Biochemist: Which surface does this minibinder cover on its target, an archaeal B3/B4 tRNA-binding domain-containing protein?

The target sequence is MQISLTENLKEKYPVSIFGNLIIRGVPNRKRNETLEKRKQSLEREIRENYADVDKDTMIQYYNTYFEIWKKTYPIEYQINTVKRGGKFPKVSVLVDCMFIAELKSRILTSGHDLDEINGDLSFDVSQGGEQYLKINGQKQELKKNDVILTDNEGILASILYGPARRTSISIKTKNALFFAWCPYSLDEEIIRSHLNEIFLNLNGVFESITSESQLIRP

The 70-residue starting binder is MKMTKEELADELVKQYEEDGALAWIVRYLPGSDRDEYDFENLSEEQFEEIKEVLIEQYDEEELEEILEDD

In silico complex, binder last:
Amino acid sequence: MQISLTENLKEKYPVSIFGNLIIRGVPNRKRNETLEKRKQSLEREIRENYADVDKDTMIQYYNTYFEIWKKTYPIEYQINTVKRGGKFPKVSVLVDCMFIAELKSRILTSGHDLDEINGDLSFDVSQGGEQYLKINGQKQELKKNDVILTDNEGILASILYGPARRTSISIKTKNALFFAWCPYSLDEEIIRSHLNEIFLNLNGVFESITSESQLIRP
Amino acid sequence: MKMTKEELADELVKQYEEDGALAWIVRYLPGSDRDEYDFENLSEEQFEEIKEVLIEQYDEEELEEILEDD
Repeated sequence: MQISLTENLKEKYPVSIFGNLIIRGVPNRKRNETLEKRKQSLEREIRENYADVDKDTMIQYYNTYFEIWKKTYPIEYQINTVKRGGKFPKVSVLVDCMFIAELKSRILTSGHDLDEINGDLSFDVSQGGEQYLKINGQKQELKKNDVILTDNEGILASILYGPARRTSISIKTKNALFFAWCPYSLDEEIIRSHLNEIFLNLNGVFESITSESQLIRP
Repeated sequence: MKMTKEELADELVKQYEEDGALAWIVRYLPGSDRDEYDFENLSEEQFEEIKEVLIEQYDEEELEEILEDD
């Protein structure tokens, strides 16, 4: 499986970086007590110590992207929800590990079932009007210039609209692929640290995992 | 007194709503325009949309296990 950037992507987003993390040997399950404790600890840290979202440089980084389409970066909503007393969801170990890392770093991340991906992967720029499935099974139309990921069967995710149903992590997932989506310049060490946090959360749950990661840039 | 799959999914959406977790669910599981949702005042249609995703993702036994772990 090769991961590439199209010429359109390189032209439109010349300083972008896409981190990937492949993890094998992670037969998903519904919950893990150690992760639940990590969620609770992070919830307290967010309530007690996180700066207001309008002063958070990572939130501003992503809102520069989202505001082009007059949208708000979703991690902003999630941080504010926790500040008001909300909690992390109980989805599954694979997803929960990603959510923990995502709220720590504020780096937009997608998770995918590696075994559902068909062929090579390509980061591209939407021309506008391409479609993939929404939460209710109806099609979501993409916006011109949004960053998207495709395989041989179609779209896996976009920055604005998140992952497609077809390749999303499910309870049956055994091997996972995570992407960190960085449309503008960002310190590579921050991205590597974020991917490593996902790995460390999973390594605390599963005994024999293998992982590989790389950063891909124009 | 077994709950149906639909009733179990209904309870899970209510649990996510109570926990303030709907924003994660809508944004993550399927592609969606999350700016269309008012998570404090979900419409009946929006509630049903989220429920349909959970029904598709989990079988009855899996829904029972998620709810019983609370």

Structural biologist: It covers a hydrophobic patch around the target's F88, P89, V95, F99 and L103, and reaches out to P74, Y77, I135 and charged residues such as K30, K71, K90 and E102. The structures and binding outcomes here all come from computation, and none is measured.

Biochemist: Each design builds on the best so far, the template. In a binder loop, R34 rests against target P74 and Y77. Does R34L damage the interface?

Structural biologist: No, it is predicted to benefit binding, and it becomes the template. L34 stays against P74, while binder R27 and Y28 gain hydrogen bonds to target Q78 and the I169 backbone, respectively. Leucine may suit this ring-lined surface better than a long, charged side chain.

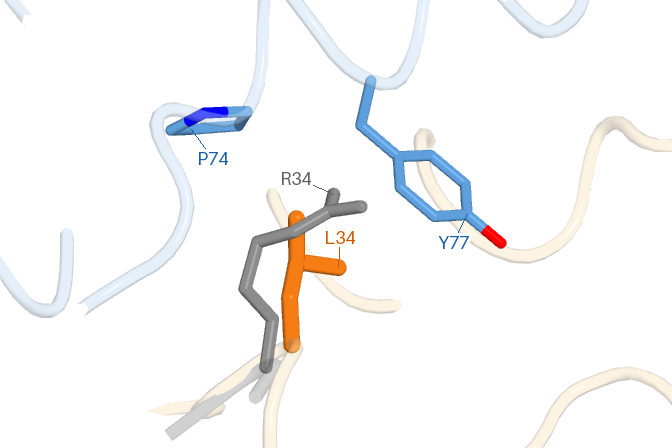
R34L is shown with the old side chain in gray, the new one in orange, and target P74 and Y77 in blue. Throughout, dashed lines are the polar contacts of just the one model drawn; the text counts only contacts that most of the models share.

Biochemist: Binder D33 pairs with target K71 and touches Y161, binder Y58 hydrogen-bonds to the target's V91 backbone, and binder D69 pairs with target R31 and K90. Does D33L+Y58E+D69N show enhanced affinity?

Structural biologist: No, predicted affinity is greatly diminished. The binder cannot be placed reliably, so there are no new contacts to read. Losing salt bridges along with an aromatic ring may be responsible, but no single substitution can be blamed.

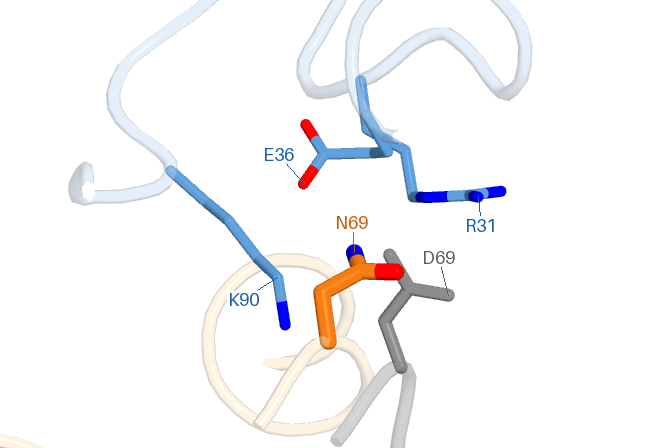
D69N is shown near target R31, E36 and K90, with the variant laid onto the earlier design's pose.

Biochemist: L29, in the binder's second helix, only grazes target I135. Should L29S be considered a gain-of-binding substitution?

Structural biologist: No, it loses a great deal of predicted binding, and no dependable bound arrangement emerges. So light a contact hardly explains that. Perhaps leucine supports the binder's own fold in a way that small, polar serine cannot.

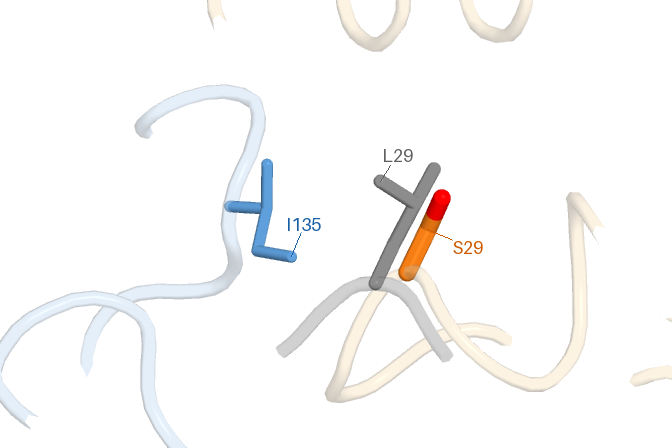
L29S is shown beside target I135.

Biochemist: In the same helix, A23 touches target Y77, and W24 sits among target Q78, V82, F88, P89, F99 and L103. In the third helix, E49 hydrogen-bonds to target N136. After A23P+W24F+E49V, how well does the design bind?

Structural biologist: Better than before, by prediction, and all three carry forward. P23 and F24 keep their predecessors' partners, while V49 gives up the hydrogen bond and only brushes N136. Phenylalanine may fit the hydrophobic patch more comfortably, or proline may steady the start of the helix, but their effects are not separated.

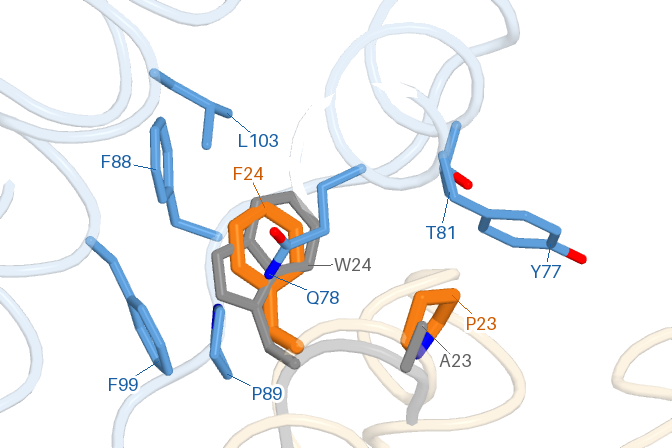
W24F and A23P are shown with target Y77, Q78, T81, F88, P89, F99 and L103.

Biochemist: The binder's loop residue S32 lightly touches target K134 and Y161, and I66 in its fourth helix just reaches target K90. Does S32Q+I66D harm the interface?

Structural biologist: No, binding is expected to benefit, and this is the new template. Q32 remains in light contact, whereas D66 lies against K90 and forms a salt bridge with target K30, which binder E65 relinquishes. An acid plausibly suits these lysines, though the glutamine may also contribute.

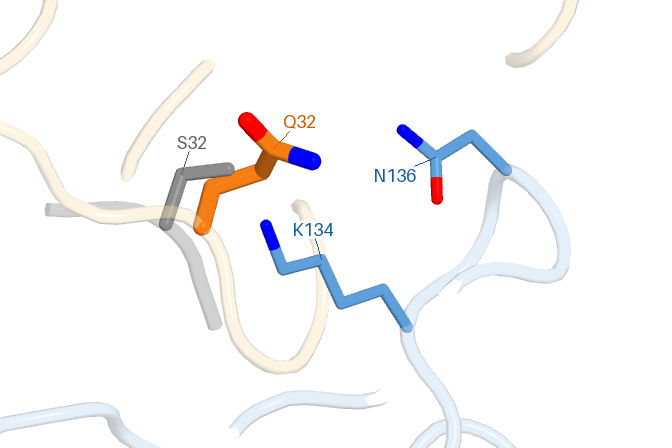
S32Q is shown with target K134 and N136.

Biochemist: Binder D33 still pairs with target K71 and touches Y161, while neighboring L34 lies on target P74 and Y77. Does D33L+L34I enhance affinity over the template?

Structural biologist: No, computed affinity falls sharply. I34 keeps the same partners and L33 touches K71 and Y161, but the salt bridges to K71 from binder positions 33 and 35 are gone. That lysine probably needs an acidic partner. Both designs with D33L fare badly, although neither isolates it.

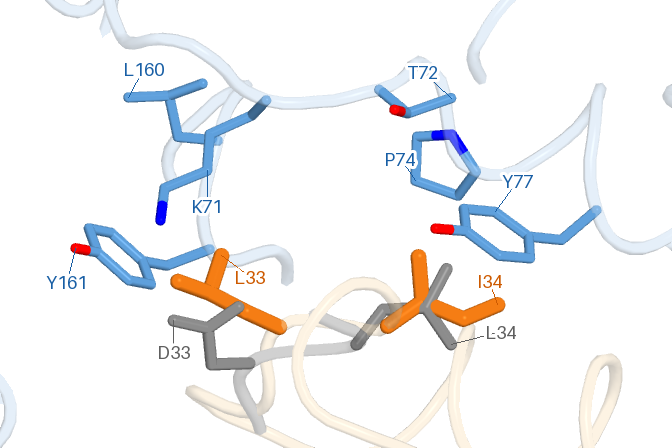
D33L and L34I are shown with target K71, T72, P74, Y77, L160 and Y161.

Biochemist: In the present template, binder L29 sits against target I135. Is L29S a gain-of-binding substitution in this setting?

Structural biologist: No, it loses predicted binding again, though less severely. The binder still docks, but S29 has no lasting target contact, and binder D35 loses its salt bridge to target K71. Both results suggest that leucine's hydrophobic bulk helps hold this region in shape.

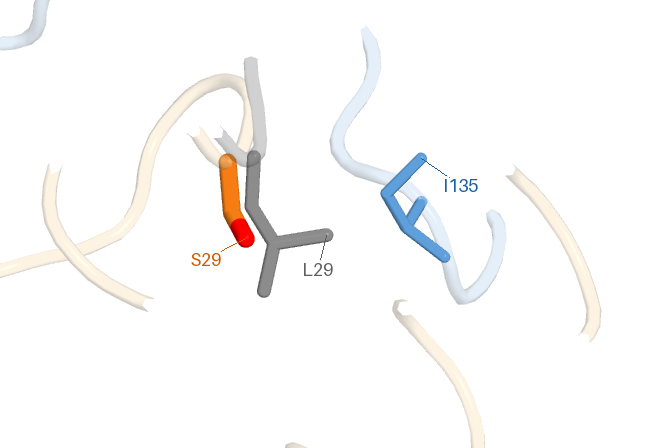
L29S is shown next to target I135.

Biochemist: The backbone of binder G31 hydrogen-bonds to the backbones of target Y161 and P163, and binder D66 engages target K30 and K90. How well does G31Q+D66M bind?

Structural biologist: Far less well, according to the prediction. Q31 bonds to those backbones too and adds target K134 and I135, but M66 loses the salt bridge, and binder R27, Y28 and L29 each lose some packing. Glutamine may crowd a loop suited to glycine, or the missing charge may be the cost.

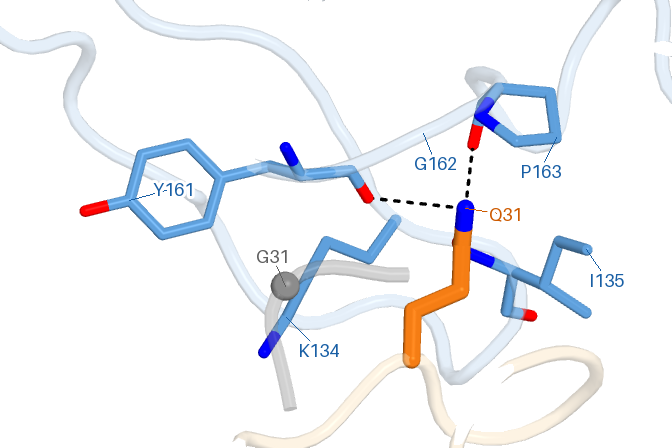
G31Q is shown with target K134, I135, Y161, G162 and P163, with the old binder laid onto the new pose.

Biochemist: Binder G20, in a loop, skims target T81, G86 and K87, and V53 in the third helix contacts target I135. Does G20L+V53W damage the interface?

Structural biologist: No, predicted binding holds about level, so the template stays. L20 meets G86 and W53 remains on I135, while binder L29 loses its contact there. Both positions seem to have room for bulk, with gains and losses perhaps canceling.

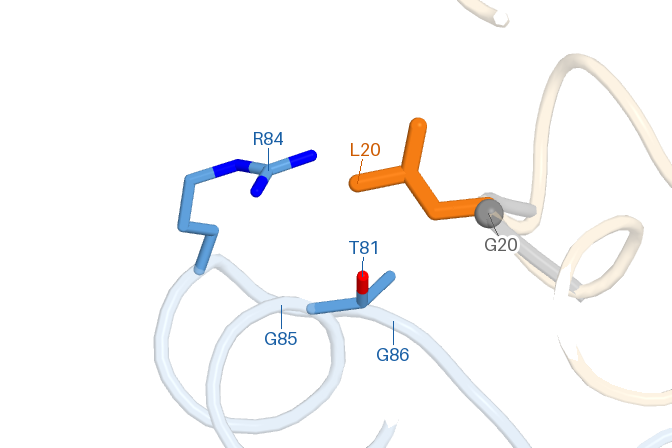
G20L is shown with target T81, R84, G85 and G86.

Biochemist: E18 in the binder's first helix has no persistent target contact, and P30 at the end of its second helix touches target I135, A164 and R165. Does E18K+P30V show enhanced affinity?

Structural biologist: Yes, modelled affinity is enhanced, and both join the template. K18 stays off the target, while V30 makes a backbone hydrogen bond to target N136. Binder G20, P23 and Y28 gain contacts with target T81, Q78 and M98, respectively. Replacing proline frees a backbone amide and may let the helix settle differently, though an indirect effect of K18 is possible.

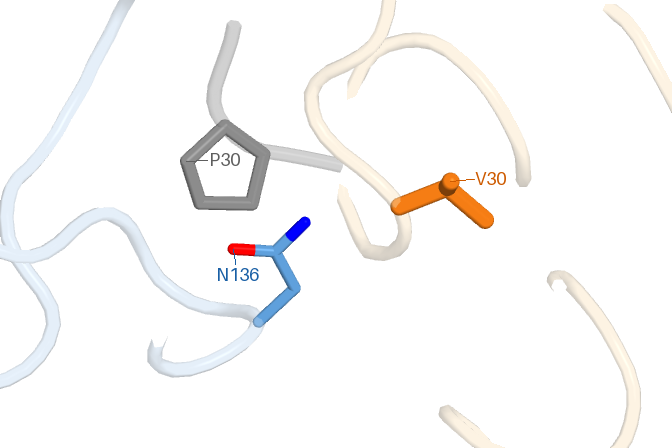
P30V is shown beside target N136, with the old binder laid onto the new pose.

Biochemist: D70, at the binder's C terminus, has no regular partner on the target. Does D70N count as a gain of binding?

Structural biologist: No, it is predicted to be neutral, and the template is unchanged. N70 only brushes target K90, so this side chain's charge probably matters little.

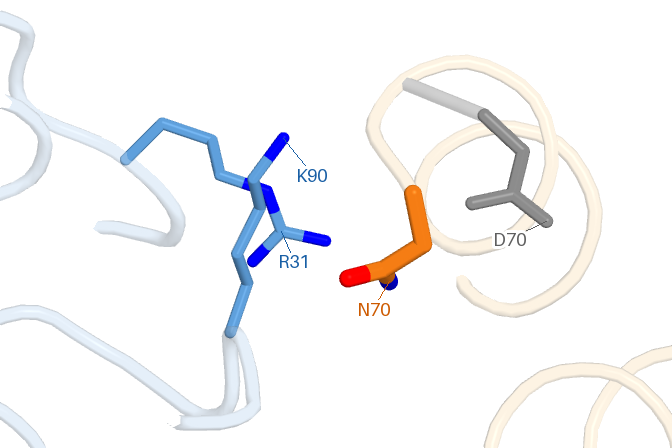
D70N is shown near target R31 and K90.

Biochemist: Binder F24 occupies the patch around target F88, F99 and L103, and binder Y28 lies against target V95, M98, F99 and I135. How does binding fare after F24D+Y28R?

Structural biologist: It is predicted to be far weaker, with no trustworthy placement of the binder. Burying charges on a hydrophobic surface costs them their hydration, which probably explains the result along with the lost rings. Each substitution's share is unknown.

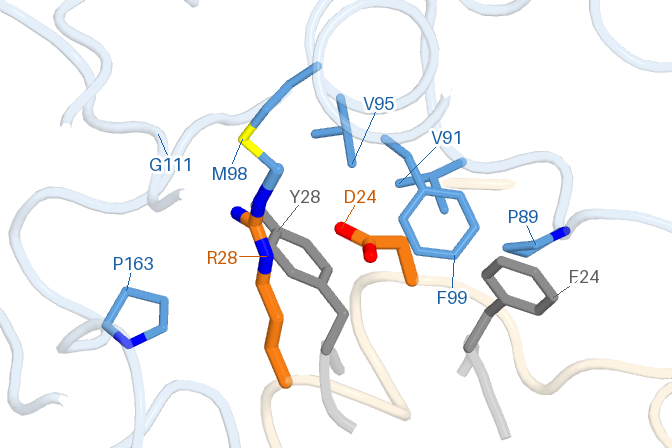
F24D and Y28R are shown with target P89, V91, V95, M98, F99, G111 and P163.

Biochemist: Binder D19 shares a backbone hydrogen bond with target K87, and F24 fills that same patch. Binder R27 touches target P74, hydrogen-bonds to Q78 and pairs with E102. Does D19N+F24W+R27Y hurt the interface?

Structural biologist: Yes, computed binding suffers badly. N19 loses the backbone bond, and Y27 retains only P74. W24 keeps the same neighbors, and earlier templates accommodate tryptophan, so I suspect the lost polar contacts, without excluding a cost from the larger ring.

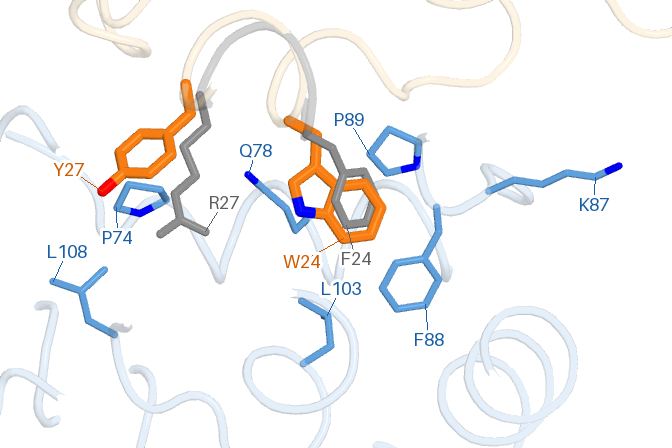
F24W and R27Y are shown with target P74, Q78, K87, F88, P89, L103 and L108.

Biochemist: Binder R27 and Y28 have the contacts just described, and binder D69 pairs with target R31 and touches K90. Does R27A+Y28F+D69S improve affinity over the template?

Structural biologist: No, expected affinity is much diminished. A27 scarcely reaches target Q78, F28 lies on target Q78 and F99, and S69 loses touch with the target. Losing the salt bridges to E102 and R31 is a plausible cause, as is the ring's altered packing.

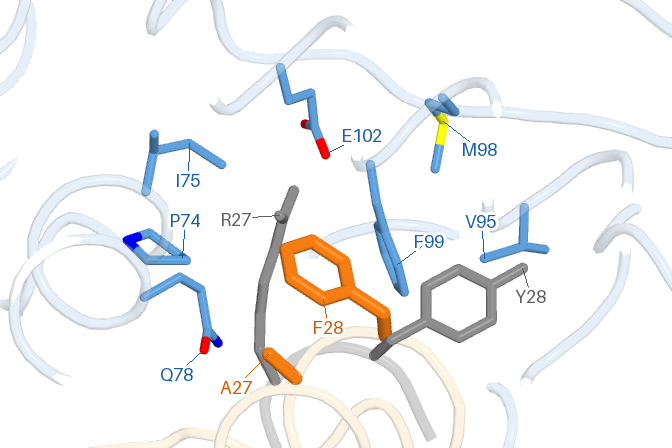
R27A and Y28F are shown with target P74, I75, Q78, V95, M98, F99 and E102.

Biochemist: Binder V53 now rests on target N136, and binder D70 remains free. Should V53R+D70N be considered a gain-of-binding design?

Structural biologist: Yes, it gains predicted binding and becomes the template. R53 keeps N136 and hydrogen-bonds to the target's I135 backbone, despite the like charge of target R165 nearby. Binder R27 and Y28 gain bonds to the backbones of target T109 and I169. N70 has no lasting contact and is neutral alone, so the arginine, with its long polar reach, is the likelier cause.

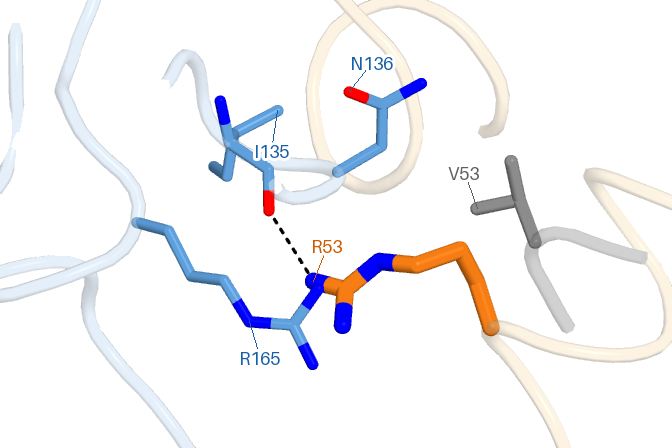
V53R is shown with target I135, N136 and R165.

Biochemist: Q57 in the binder's third helix grazes target I169, S170 and I171, and E62 in its fourth touches target K30. Does Q57E+E62D damage the interface?

Structural biologist: No, binding is predicted to hold, but neither is carried forward. E57 settles against S170 and hydrogen-bonds to the I171 backbone, while D62 stays on K30. Binder R53 loses its bond to target I135, and binder D66 its salt bridge to target K90, which may offset the gain.

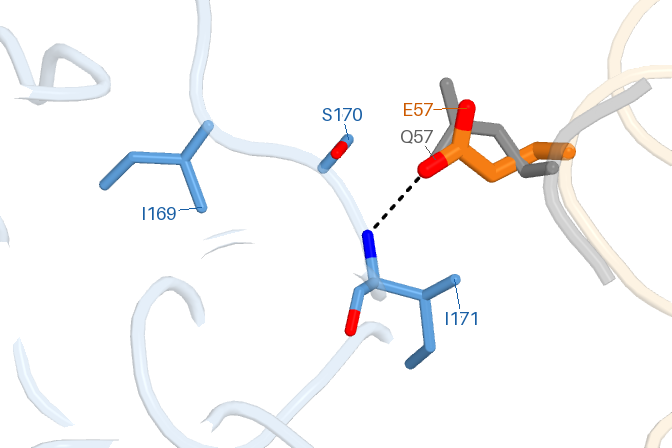
Q57E is shown with target I169, S170 and I171.

Biochemist: Binder Q15, in the first helix, makes no sustained target contact, and Q57 has those same light ones. Does Q15R+Q57E show enhanced affinity?

Structural biologist: No, modelled affinity is comparable, and the template stands. R15 stays clear of the target. E57 again engages target S170 and I171 while binder R53 loses its hydrogen bond, which suggests that one interaction is traded for another.

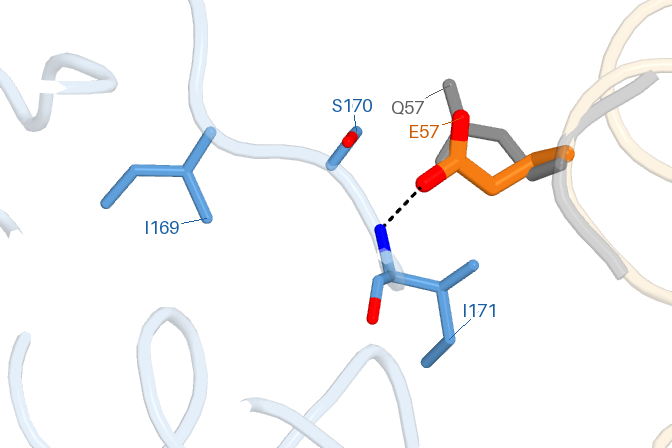
Q57E is shown beside target I169, S170 and I171.

Biochemist: Which design comes out best overall?

Structural biologist: The one carrying E18K+A23P+W24F+P30V+S32Q+R34L+E49V+V53R+I66D+D70N. It is predicted to bind far better than the starting binder, and its interface is modelled with confidence.

Its sequence is MKMTKEELADELVKQYEKDGALPFIVRYLVGQDLDEYDFENLSEEQFEVIKERLIEQYDEEELEEDLEDN

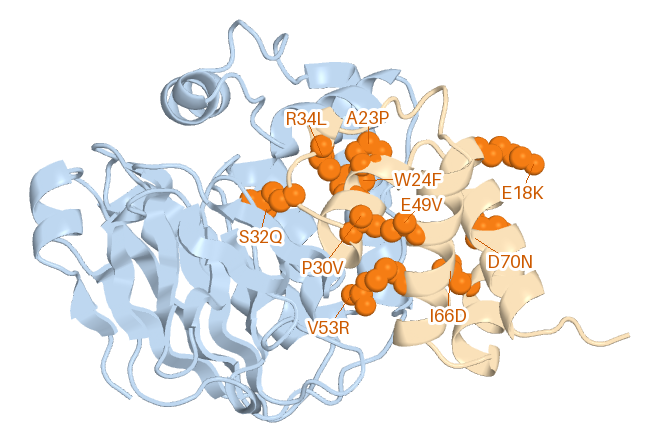
The whole complex is shown with the target in pale blue, the binder in pale orange, and side chains that differ from the start as orange spheres.

Biochemist: So what does this target want from a binder?

Structural biologist: The predictions favor an aromatic core on the binder's second helix, with F24 against target F88, P89, F99 and L103, and Y28 against target V91, V95 and F99. Beside it, they favor arginine at binder position 27, reaching target Q78 and E102, and leucine at 29.

Around that core, they favor acids facing the target's basic residues: binder D33 at target K71, binder D66 at target K30 and K90, and binder D69 at target R31. Leucine at binder position 34 suits target P74 and Y77, and arginine at 53 can reach the target's I135 backbone.

They disfavor serine at binder position 29, and designs that put charges at 24 and 28, replace R27, or strip those acids. Enlarging binder G31 is also suspect. Apart from L29S, these warnings come from combined substitutions, so they are less certain for any one position. Binder positions 15, 20, 57, 62 and 70 appear to tolerate the substitutions tried, with little predicted gain.